# Mutations in a minibinder against Pigmentiphaga aceris adenylyl-sulfate kinase

Target sequence: MALSVLPTSDVRTLWFTGLSGAGKTTLAQGLLARYQAAGRPALVLDGDQMRQGLNRDLGFAREDRLENARRLAEVAKLLNAAGVTAIVAIISPYADDRAMARKIVGAPFAEIHLDASIQVCAARDVKGWYARAAAGDLPGFTGVSAPYEPPSQPDLVVHTGGDSVDACLATLGGFLRV

Starting binder, 67 residues: SSSSTSIFIDLLELIEKQLKNGHFTKENAKPIAKALLKAFSSSSSSSTREELIKEAKEFLKKIEKLN

Structure prediction before any mutation:
Amino acid sequence: MALSVLPTSDVRTLWFTGLSGAGKTTLAQGLLARYQAAGRPALVLDGDQMRQGLNRDLGFAREDRLENARRLAEVAKLLNAAGVTAIVAIISPYADDRAMARKIVGAPFAEIHLDASIQVCAARDVKGWYARAAAGDLPGFTGVSAPYEPPSQPDLVVHTGGDSVDACLATLGGFLRV
Amino acid sequence: SSSSTSIFIDLLELIEKQLKNGHFTKENAKPIAKALLKAFSSSSSSSTREELIKEAKEFLKKIEKLN
């Protein structure tokens, strides 16, 4: 078990990783609100929103997930160069893709594991997608028919499976000093 | 329309969506839009810079009309 020791206010890219239903969007928006309140420029790069624009051509196959991560890392790099913190809220299930993203960004980068088990996420199943994936209707669904590779040395673990949204935001805020 | 301009436009649309959803204010969005313009322009040809400036001006006009 590695101790996560990172500079706090210097982090310019926050790279979330976690299953569908692990709380990525909720926490990214709450974190954005904290940055705004502190007068620190930030922007959320949400996977679903990006697929409505920049990533409208990408599906969920392995090569699409690689390209999705690559594009978002390049965008985060541009944001960081502009003095804007990037909050990247995608599943990013492959360890190699997250490592590539860190290399592309080059600025201080935090890999943040939103830790909720497949059982918790499937029980929440807000959109019915886990049920459809279990029935074989959604090929390539992370955690069901496609792998999720948990980070081995994340910079922070947020226990979204057991902790309230407010507790998770407090953990993030303490780590990032926002 | 270059790929750089396309990315810039997509980021402005993302900001606009977050403004309309109540996740941003004009006060917070304007400096980000201006910072993005500067960053994208510094690596761009003169014709691409003209496109970026046009898009930024249109964006800033559009969001000024929002609450």
């Amino acid at each position: 078990m590695a101790l996560s020791v990172l500079p706090t206010s210097d982090v310019r890219t926050l790279w979330f990783t976690g299953l569908s239903g692990a709380g990525k969007t909720t926490l990214a928006q709450g974190l954005l609100a904290r940055y705004q309140a502190a007068g620190r420029p930030a922007l959320v790069l949400d996977g679903d929103q990006m697929r409505q624009g920049l990533n409208r051509d990408l599906g969920f196959a392995r090569e699409d997930r690689l390209e999705n991560a690559r594009r978002l890392a390049e965008v985060a790099k541009l944001l960081n160069a502009a003095g804007v913190t990037a909050i990247v809220a995608i599943i990013s299930p492959y360890a190699d893709d997250r490592a590539m993203a860190r290399k592309i960004v080059g600025a201080p980068f935090a890999e943040i594991h939103l830790d909720a088990s497949i059982q918790v996420c499937a029980a929440r199943d807000v959109k019915g997608w886990y049920a459809r994936a279990a029935a074989g209707d959604l090929p390539g669904f992370t955690g069901v028919s496609a792998p999720y590779e948990p980070p081995s040395q994340p910079d922070l673990v947020v226990h979204t499976g057991g902790d309230s949204v407010d507790a998770c935001l407090a953990t993030l805020g303490g780590f990032l000093r926002v | 329309s270059s790929s750089s301009t396309s990315i810039f436009i997509d980021l402005l649309e993302l900001i606009e969506k977050q403004l309309k959803n109540g996740h941003f204010t004009k006060e917070n969005a304007k400096p980000i839009a201006k910072a993005l313009l500067k960053a994208f322009s510094s690596s761009s040809s003169s014709s691409t810079r003209e496109e970026l400036i046009k898009e930024a001006k249109e964006f800033l006009k559009k969001i000024e009309k929002l609450n």

The site on the kinase comprised a largely nonpolar patch (Pro41, Leu43, Val75, Leu78, Leu79, Ala82, Val84) and the nearby polar residues Gln29, Gln36, Gln49 and Gln52. The binder met it with two helices and their connecting loop. All complexes were modeled, and all binding outcomes were predicted rather than measured. Each round mutated the best design so far and was compared with it.

## The first helix and the loop

Round 1 changed leucine 14 to alanine, in the first helix, where the leucine had rested against target Leu43 and Gln49. The mutation was predicted to worsen binding greatly and was discarded. No reliable pose emerged, probably because a methyl group could not fill the leucine's space.

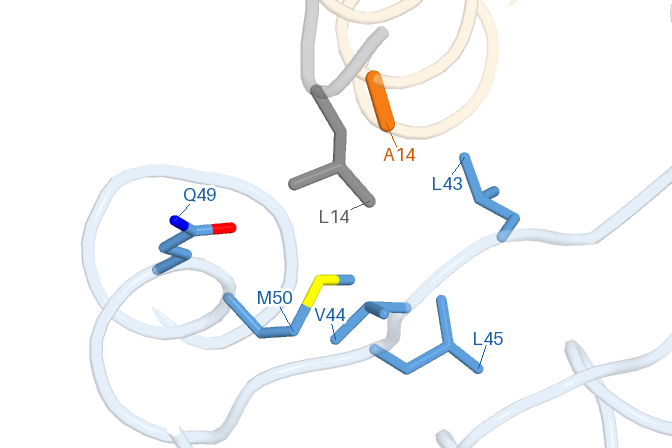
Leucine 14 to alanine near target Leu43, Gln49 and Met50, with the old side chain gray, the new one orange and target residues blue. Each close-up shows one of several predicted models, with close polar atoms joined by dashes; a bond that most other predictions lack is treated as absent in the text.

Round 2 changed isoleucine 15 to lysine and phenylalanine 24 to tyrosine. Both had touched target Leu43, and the loop phenylalanine also met target Leu32 and Gln36. The variant showed a large loss in predicted affinity and was dropped. Its placement was uncertain; burying either an amine or a hydroxyl could have been costly.

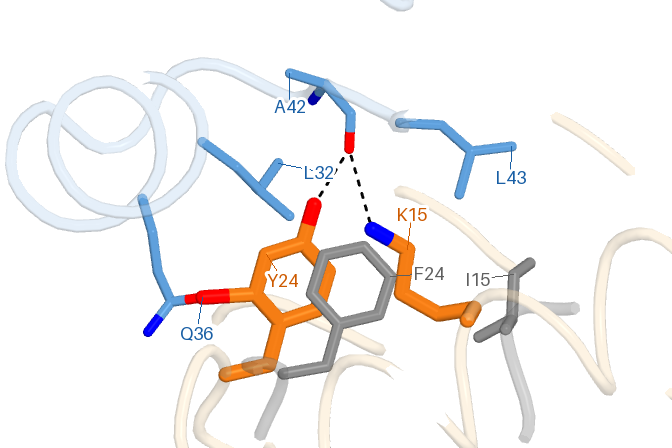
Isoleucine 15 to lysine and phenylalanine 24 to tyrosine, with target Leu32, Gln36 and Leu43.

Round 3 changed serine 6 to lysine, at a first-helix position without a consistent target contact. The modeled complex stayed about as strong, and serine was retained. The lysine lay near the likewise positive target Arg56, apparently at little cost.

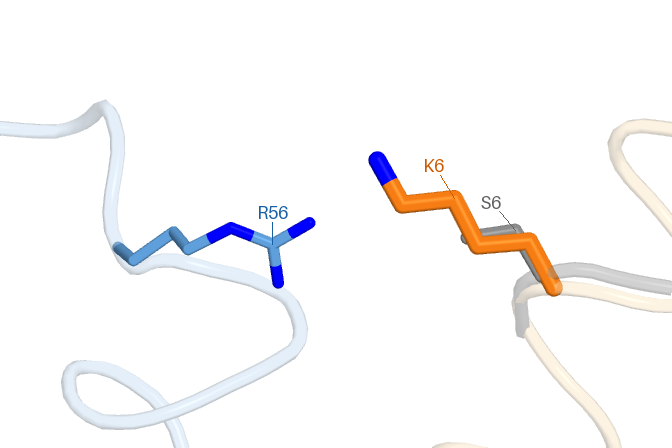
Serine 6 to lysine, with target Arg56.

## The loop and the second helix

Round 4 changed phenylalanine 24 to isoleucine and alanine 35 to arginine. The phenylalanine had contacted target Leu32, Gln36 and Leu43, and the second-helix alanine target Ala82. The pair was predicted to improve binding and became the best design so far. Ile24 gave up target Leu43, and binder Ile32 lost target Pro41. Arg35, however, lay across target Pro41, Ala82 and Val84 and hydrogen-bonded to the Ala82 backbone. Its long stem and polar tip plausibly suited this surface, although neither mutation was tested alone.

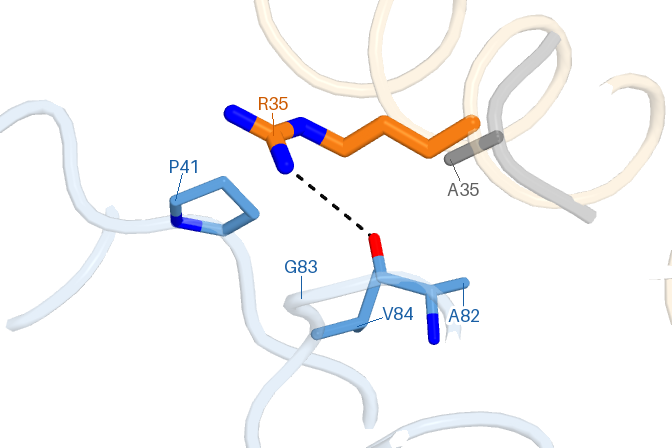
Alanine 35 to arginine, with target Pro41, Ala82, Gly83 and Val84.

Round 5 changed arginine 35 to glutamine and alanine 39 to lysine. Both second-helix residues had touched target Ala82. Predicted affinity fell, and the variant was rejected. Gln35 kept the backbone hydrogen bond but not the arginine's packing. Lys39 reached target Ala81 and Ala82, while binder Phe40 lost target Leu78. Reduced nonpolar contact may have explained the decline.

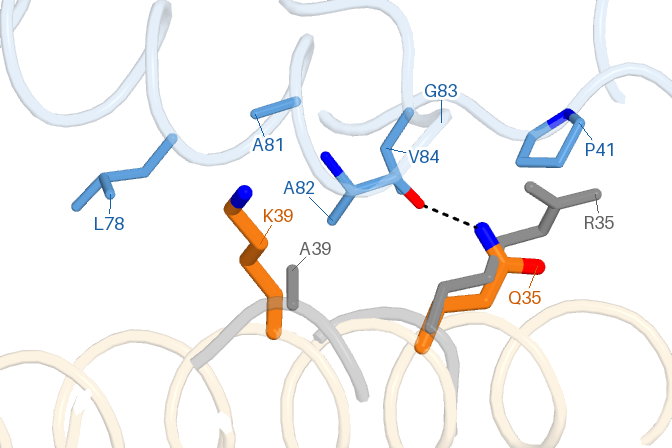
Arginine 35 to glutamine and alanine 39 to lysine, with target Pro41, Leu78, Ala81 and Ala82.

## Both helices at the nonpolar patch

Round 6 changed aspartate 10 to glutamate, leucine 11 to asparagine, leucine 14 to histidine and arginine 35 to glutamine. The first three had contacted target Leu54, Val75 and the Leu43–Gln49–Met50 surface, respectively, and the arginine the region around target Ala82. With these mutations the complex was predicted to weaken sharply, and none was kept. No dependable pose was found, possibly because polar groups had replaced both leucines.

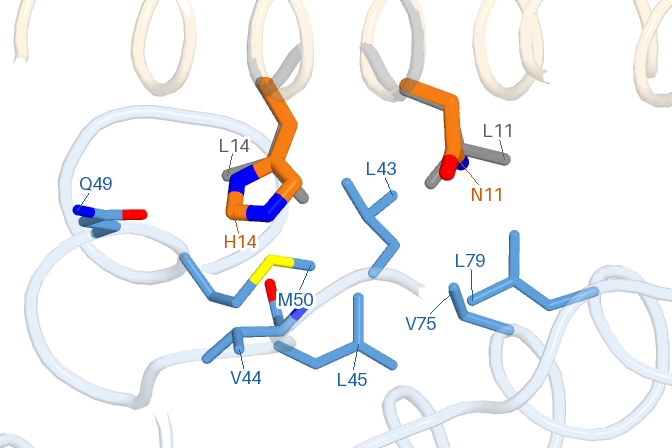
Leucine 11 to asparagine and leucine 14 to histidine, overlaid on the earlier pose, with target Leu43, Met50 and Val75.

Round 7 changed histidine 23 to tyrosine and leucine 36 to lysine. The loop histidine had hydrogen-bonded to target Gln29 and, through its backbone, Gln36; the leucine had grazed target Leu79 and Ala82. The pair was expected to worsen binding greatly and was discarded. The binder could not be placed confidently. A charge beside the nonpolar patch or a bulkier loop ring may have been responsible.

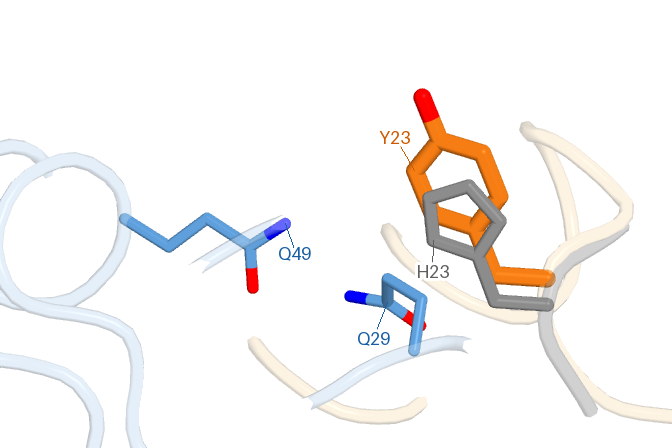
Histidine 23 to tyrosine, overlaid on the earlier pose, with target Gln29 and Gln49.

Round 8 changed leucine 11 to phenylalanine, isoleucine 24 to threonine, isoleucine 32 to leucine and alanine 39 to valine. Their target partners had been, in order, Val75; Leu32 and Gln36; Val84; and Ala82. The variant showed a large loss in computed affinity and was dropped. Phe11 added target Leu78 and Leu79, binder Leu32 added target Leu43, and Val39 added target Ala81. Thr24 traded its packing for a hydrogen bond to target Gln36, while binder His23 and Thr25 lost their backbone bonds to that residue and Arg35 its packing on target Ala82. These losses may have outweighed the added contacts.

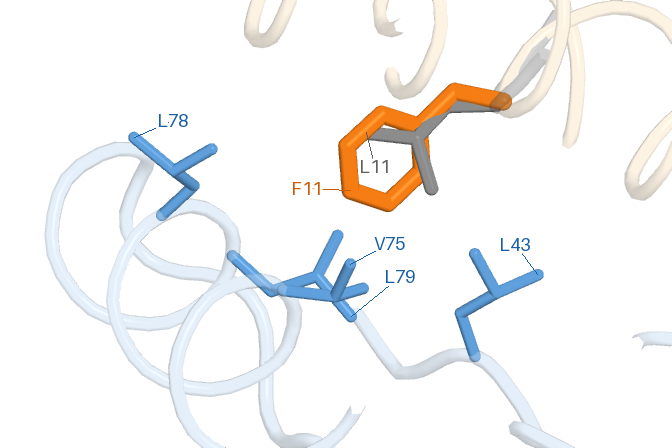
Leucine 11 to phenylalanine, with target Leu43, Val75, Leu78 and Leu79.

Round 9 changed arginine 35 to tryptophan, replacing the side chain that spanned target Pro41, Ala82 and Val84. Owing to this mutation, the modeled complex weakened greatly, so arginine stayed. No reliable pose remained, suggesting that a rigid ring could not reproduce the arginine's flexible packing and hydrogen bonding.

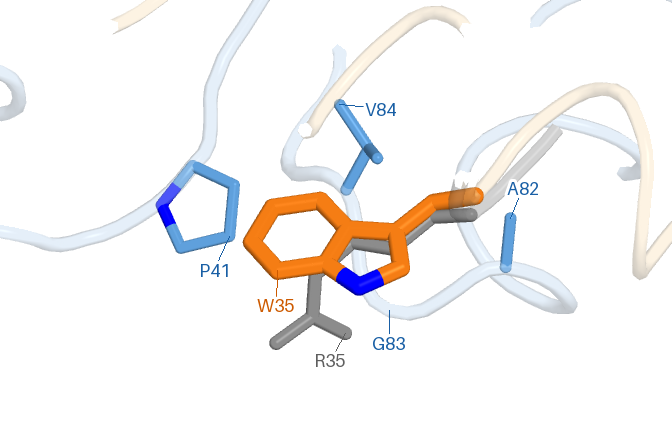
Arginine 35 to tryptophan, with target Pro41, Ala82 and Val84.

Round 10 changed leucine 11 to glycine and arginine 35 to tyrosine, residues that had met target Val75 and the Ala82 region, respectively. Binding was predicted to be much worse, and both were rejected. The pose was unresolved. Glycine may have loosened the first helix, and tyrosine may have fitted as poorly as tryptophan.

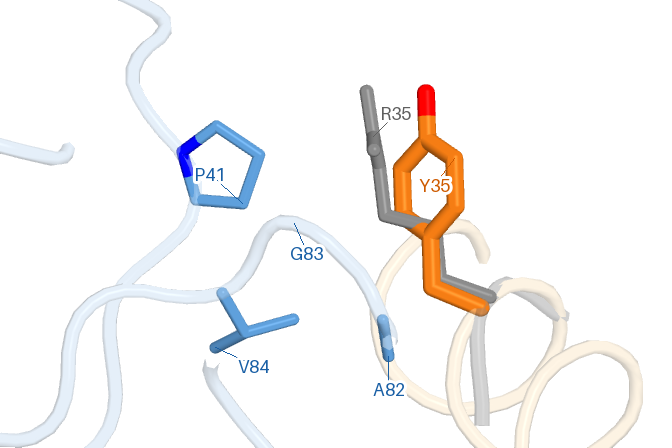
Arginine 35 to tyrosine, overlaid on the earlier pose, with target Pro41, Ala82 and Val84.

Round 11 changed isoleucine 15 to proline, leucine 36 to alanine, alanine 39 to isoleucine and phenylalanine 40 to tyrosine. These had touched target Leu43, Leu79 (lightly), Ala82 and Leu78, respectively. Predicted affinity fell steeply, and the variant was dropped. It had no trustworthy pose; proline within a helix was a plausible but unisolated cause.

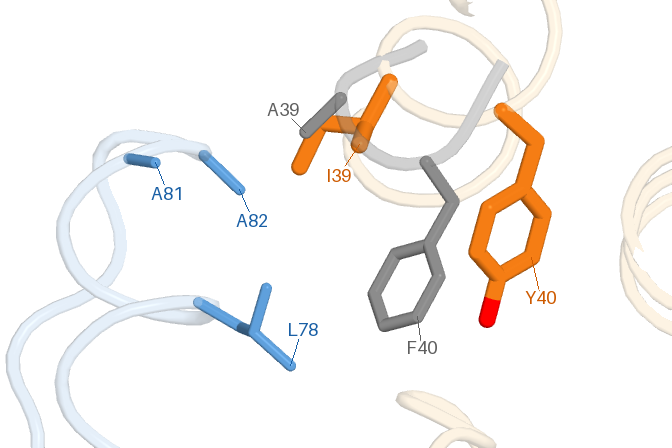
Alanine 39 to isoleucine and phenylalanine 40 to tyrosine, overlaid on the earlier pose, with target Leu78, Ala81 and Ala82.

Round 12 changed glutamine 18 to proline in the first helix. The glutamine had hydrogen-bonded to target Gln49 and the backbone of target Val44. The complex was predicted to weaken, and glutamine was retained. Pro18 only brushed target Leu32, and binder Leu14 lost target Leu43. Although binder Ile32 gained target Pro41 and Leu43, this apparently did not offset the missing hydrogen bonds and possible helix distortion.

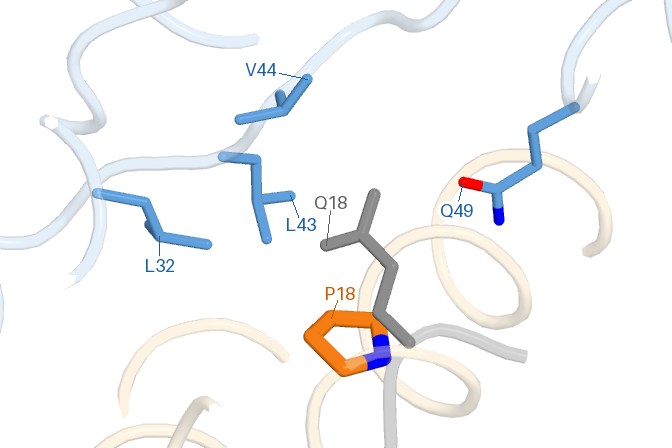
Glutamine 18 to proline, with target Leu32, Leu43, Val44 and Gln49.

## The second helix and the rim of the site

Round 13 changed alanine 39 to valine, opposite target Ala82. The mutation was predicted to improve binding and gave the new best design so far. Val39 covered both target Ala81 and Ala82, although Arg35 lost target Val84. A compact nonpolar side chain probably complemented these small residues, a benefit presumably masked by the accompanying mutations in round 8.

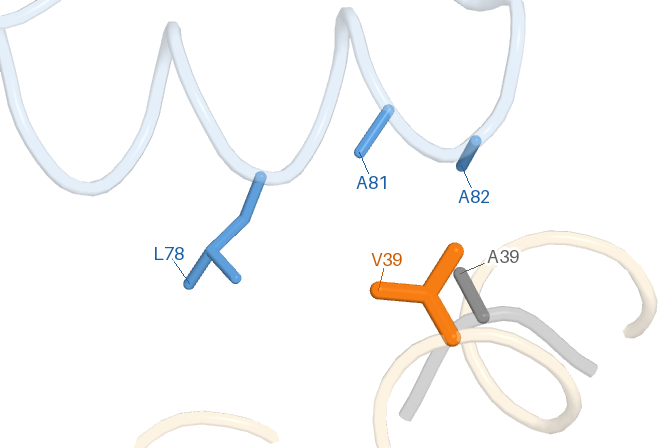
Alanine 39 to valine, with target Leu78, Ala81 and Ala82.

Round 14 changed isoleucine 32 to leucine, arginine 35 to proline, leucine 36 to valine and phenylalanine 40 to tryptophan. These had contacted target Val84, Ala82, Leu79 and Leu78, respectively. The variant showed a large loss in predicted affinity and was discarded. Those partners largely persisted, but Pro35 lacked the hydrogen bond, Val36 made only marginal contact, and binder Leu14 lost target Met50. Proline may also have strained the helix.

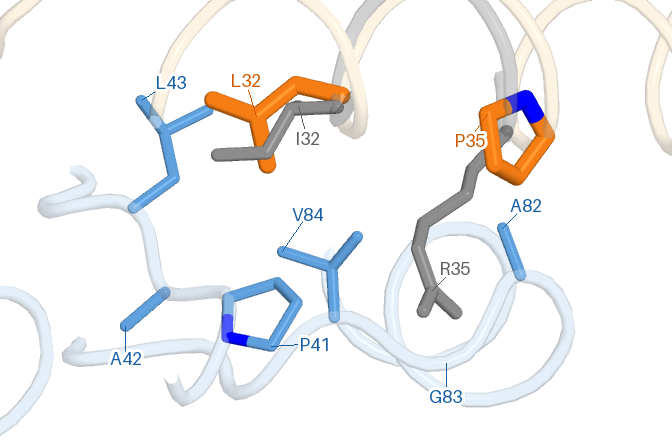
Isoleucine 32 to leucine and arginine 35 to proline, with target Pro41, Ala82 and Val84.

Round 15 changed arginine 35 to aspartate, where the arginine had packed against target Ala82 and bonded to its backbone. The modeled complex weakened greatly, and arginine again stayed. No credible pose was obtained. A short carboxylate probably could neither cover this surface nor donate a hydrogen bond to a backbone carbonyl.

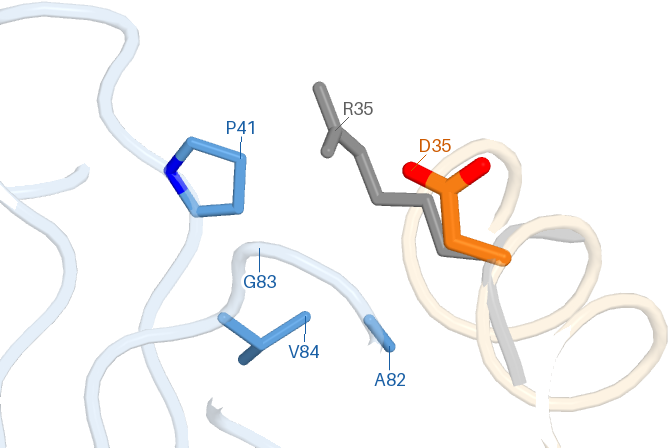
Arginine 35 to aspartate, overlaid on the earlier pose, with target Pro41, Ala82 and Gly83.

Round 16 changed serine 1 to arginine, asparagine 21 to glutamine, histidine 23 to leucine and asparagine 28 to methionine. Ser1 had no stable partner, Asn21 in the first helix had grazed target Gln49, His23 had bonded to target Gln29 and Gln36, and Asn28 in the second helix had touched target Gln36. The set was predicted to improve binding and was kept. Arg1 still had no stable partner, but Gln21 hydrogen-bonded to target Gln49, Leu23 packed against target Gln29 and Leu32, and Met28 against target Gln36 and Pro41. Binder Gln18, Thr25 and Ile32 gained packing, whereas Asp10 and Leu11 lost theirs and Gln18 lost its bond to target Gln49. Broader nonpolar coverage around the loop may have helped, but no single mutation could be credited.

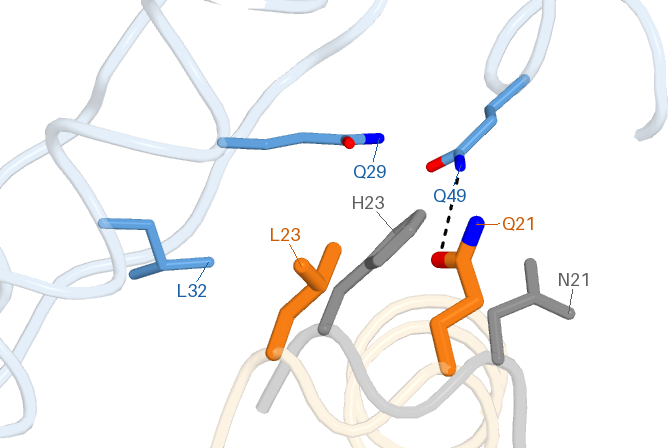
Asparagine 21 to glutamine and histidine 23 to leucine, with target Gln29, Leu32 and Gln49.

## The interface as a whole

The best design overall combined the mutations of rounds 4, 13 and 16. It had a confidently modeled interface and was predicted to bind far better than the starting binder.

Final sequence: RSSSTSIFIDLLELIEKQLKQGLITKEMAKPIAKRLLKVFSSSSSSSTREELIKEAKEFLKKIEKLN

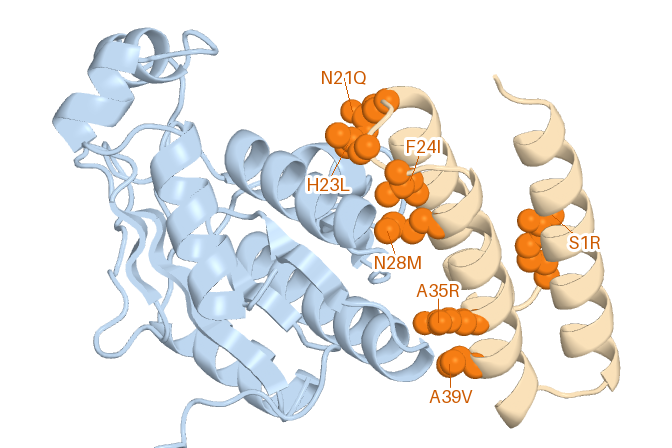
The final complex, with the target pale blue, the binder pale orange and side chains differing from the start as orange spheres.

The predictions favored a nonpolar binder face, with Leu14 against target Met50, Ile15 and Ile32 around target Leu43, and Leu36 and Phe40 against target Leu79 and Leu78. Compact Val39 suited target Ala81 and Ala82, while aliphatic residues at binder positions 23, 24 and 28 covered target Leu32 and Pro41. Support from single mutations was limited to positions 14, 18, 35 and 39.

The favored polar residues could reach specific partners: Gln18 the target Val44 backbone, Lys17 target Gln52, Gln21 target Gln49, and Thr25 target Gln36. Position 35 favored a long, flexible hydrogen-bond donor, with arginine lying on target Ala82 and ultimately bonding to the target Gly83 backbone. The predictions argued against shrinking Leu14, placing aromatic or acidic residues at position 35, and introducing helical prolines. Less directly, they also argued against polar or charged substitutions on the nonpolar face.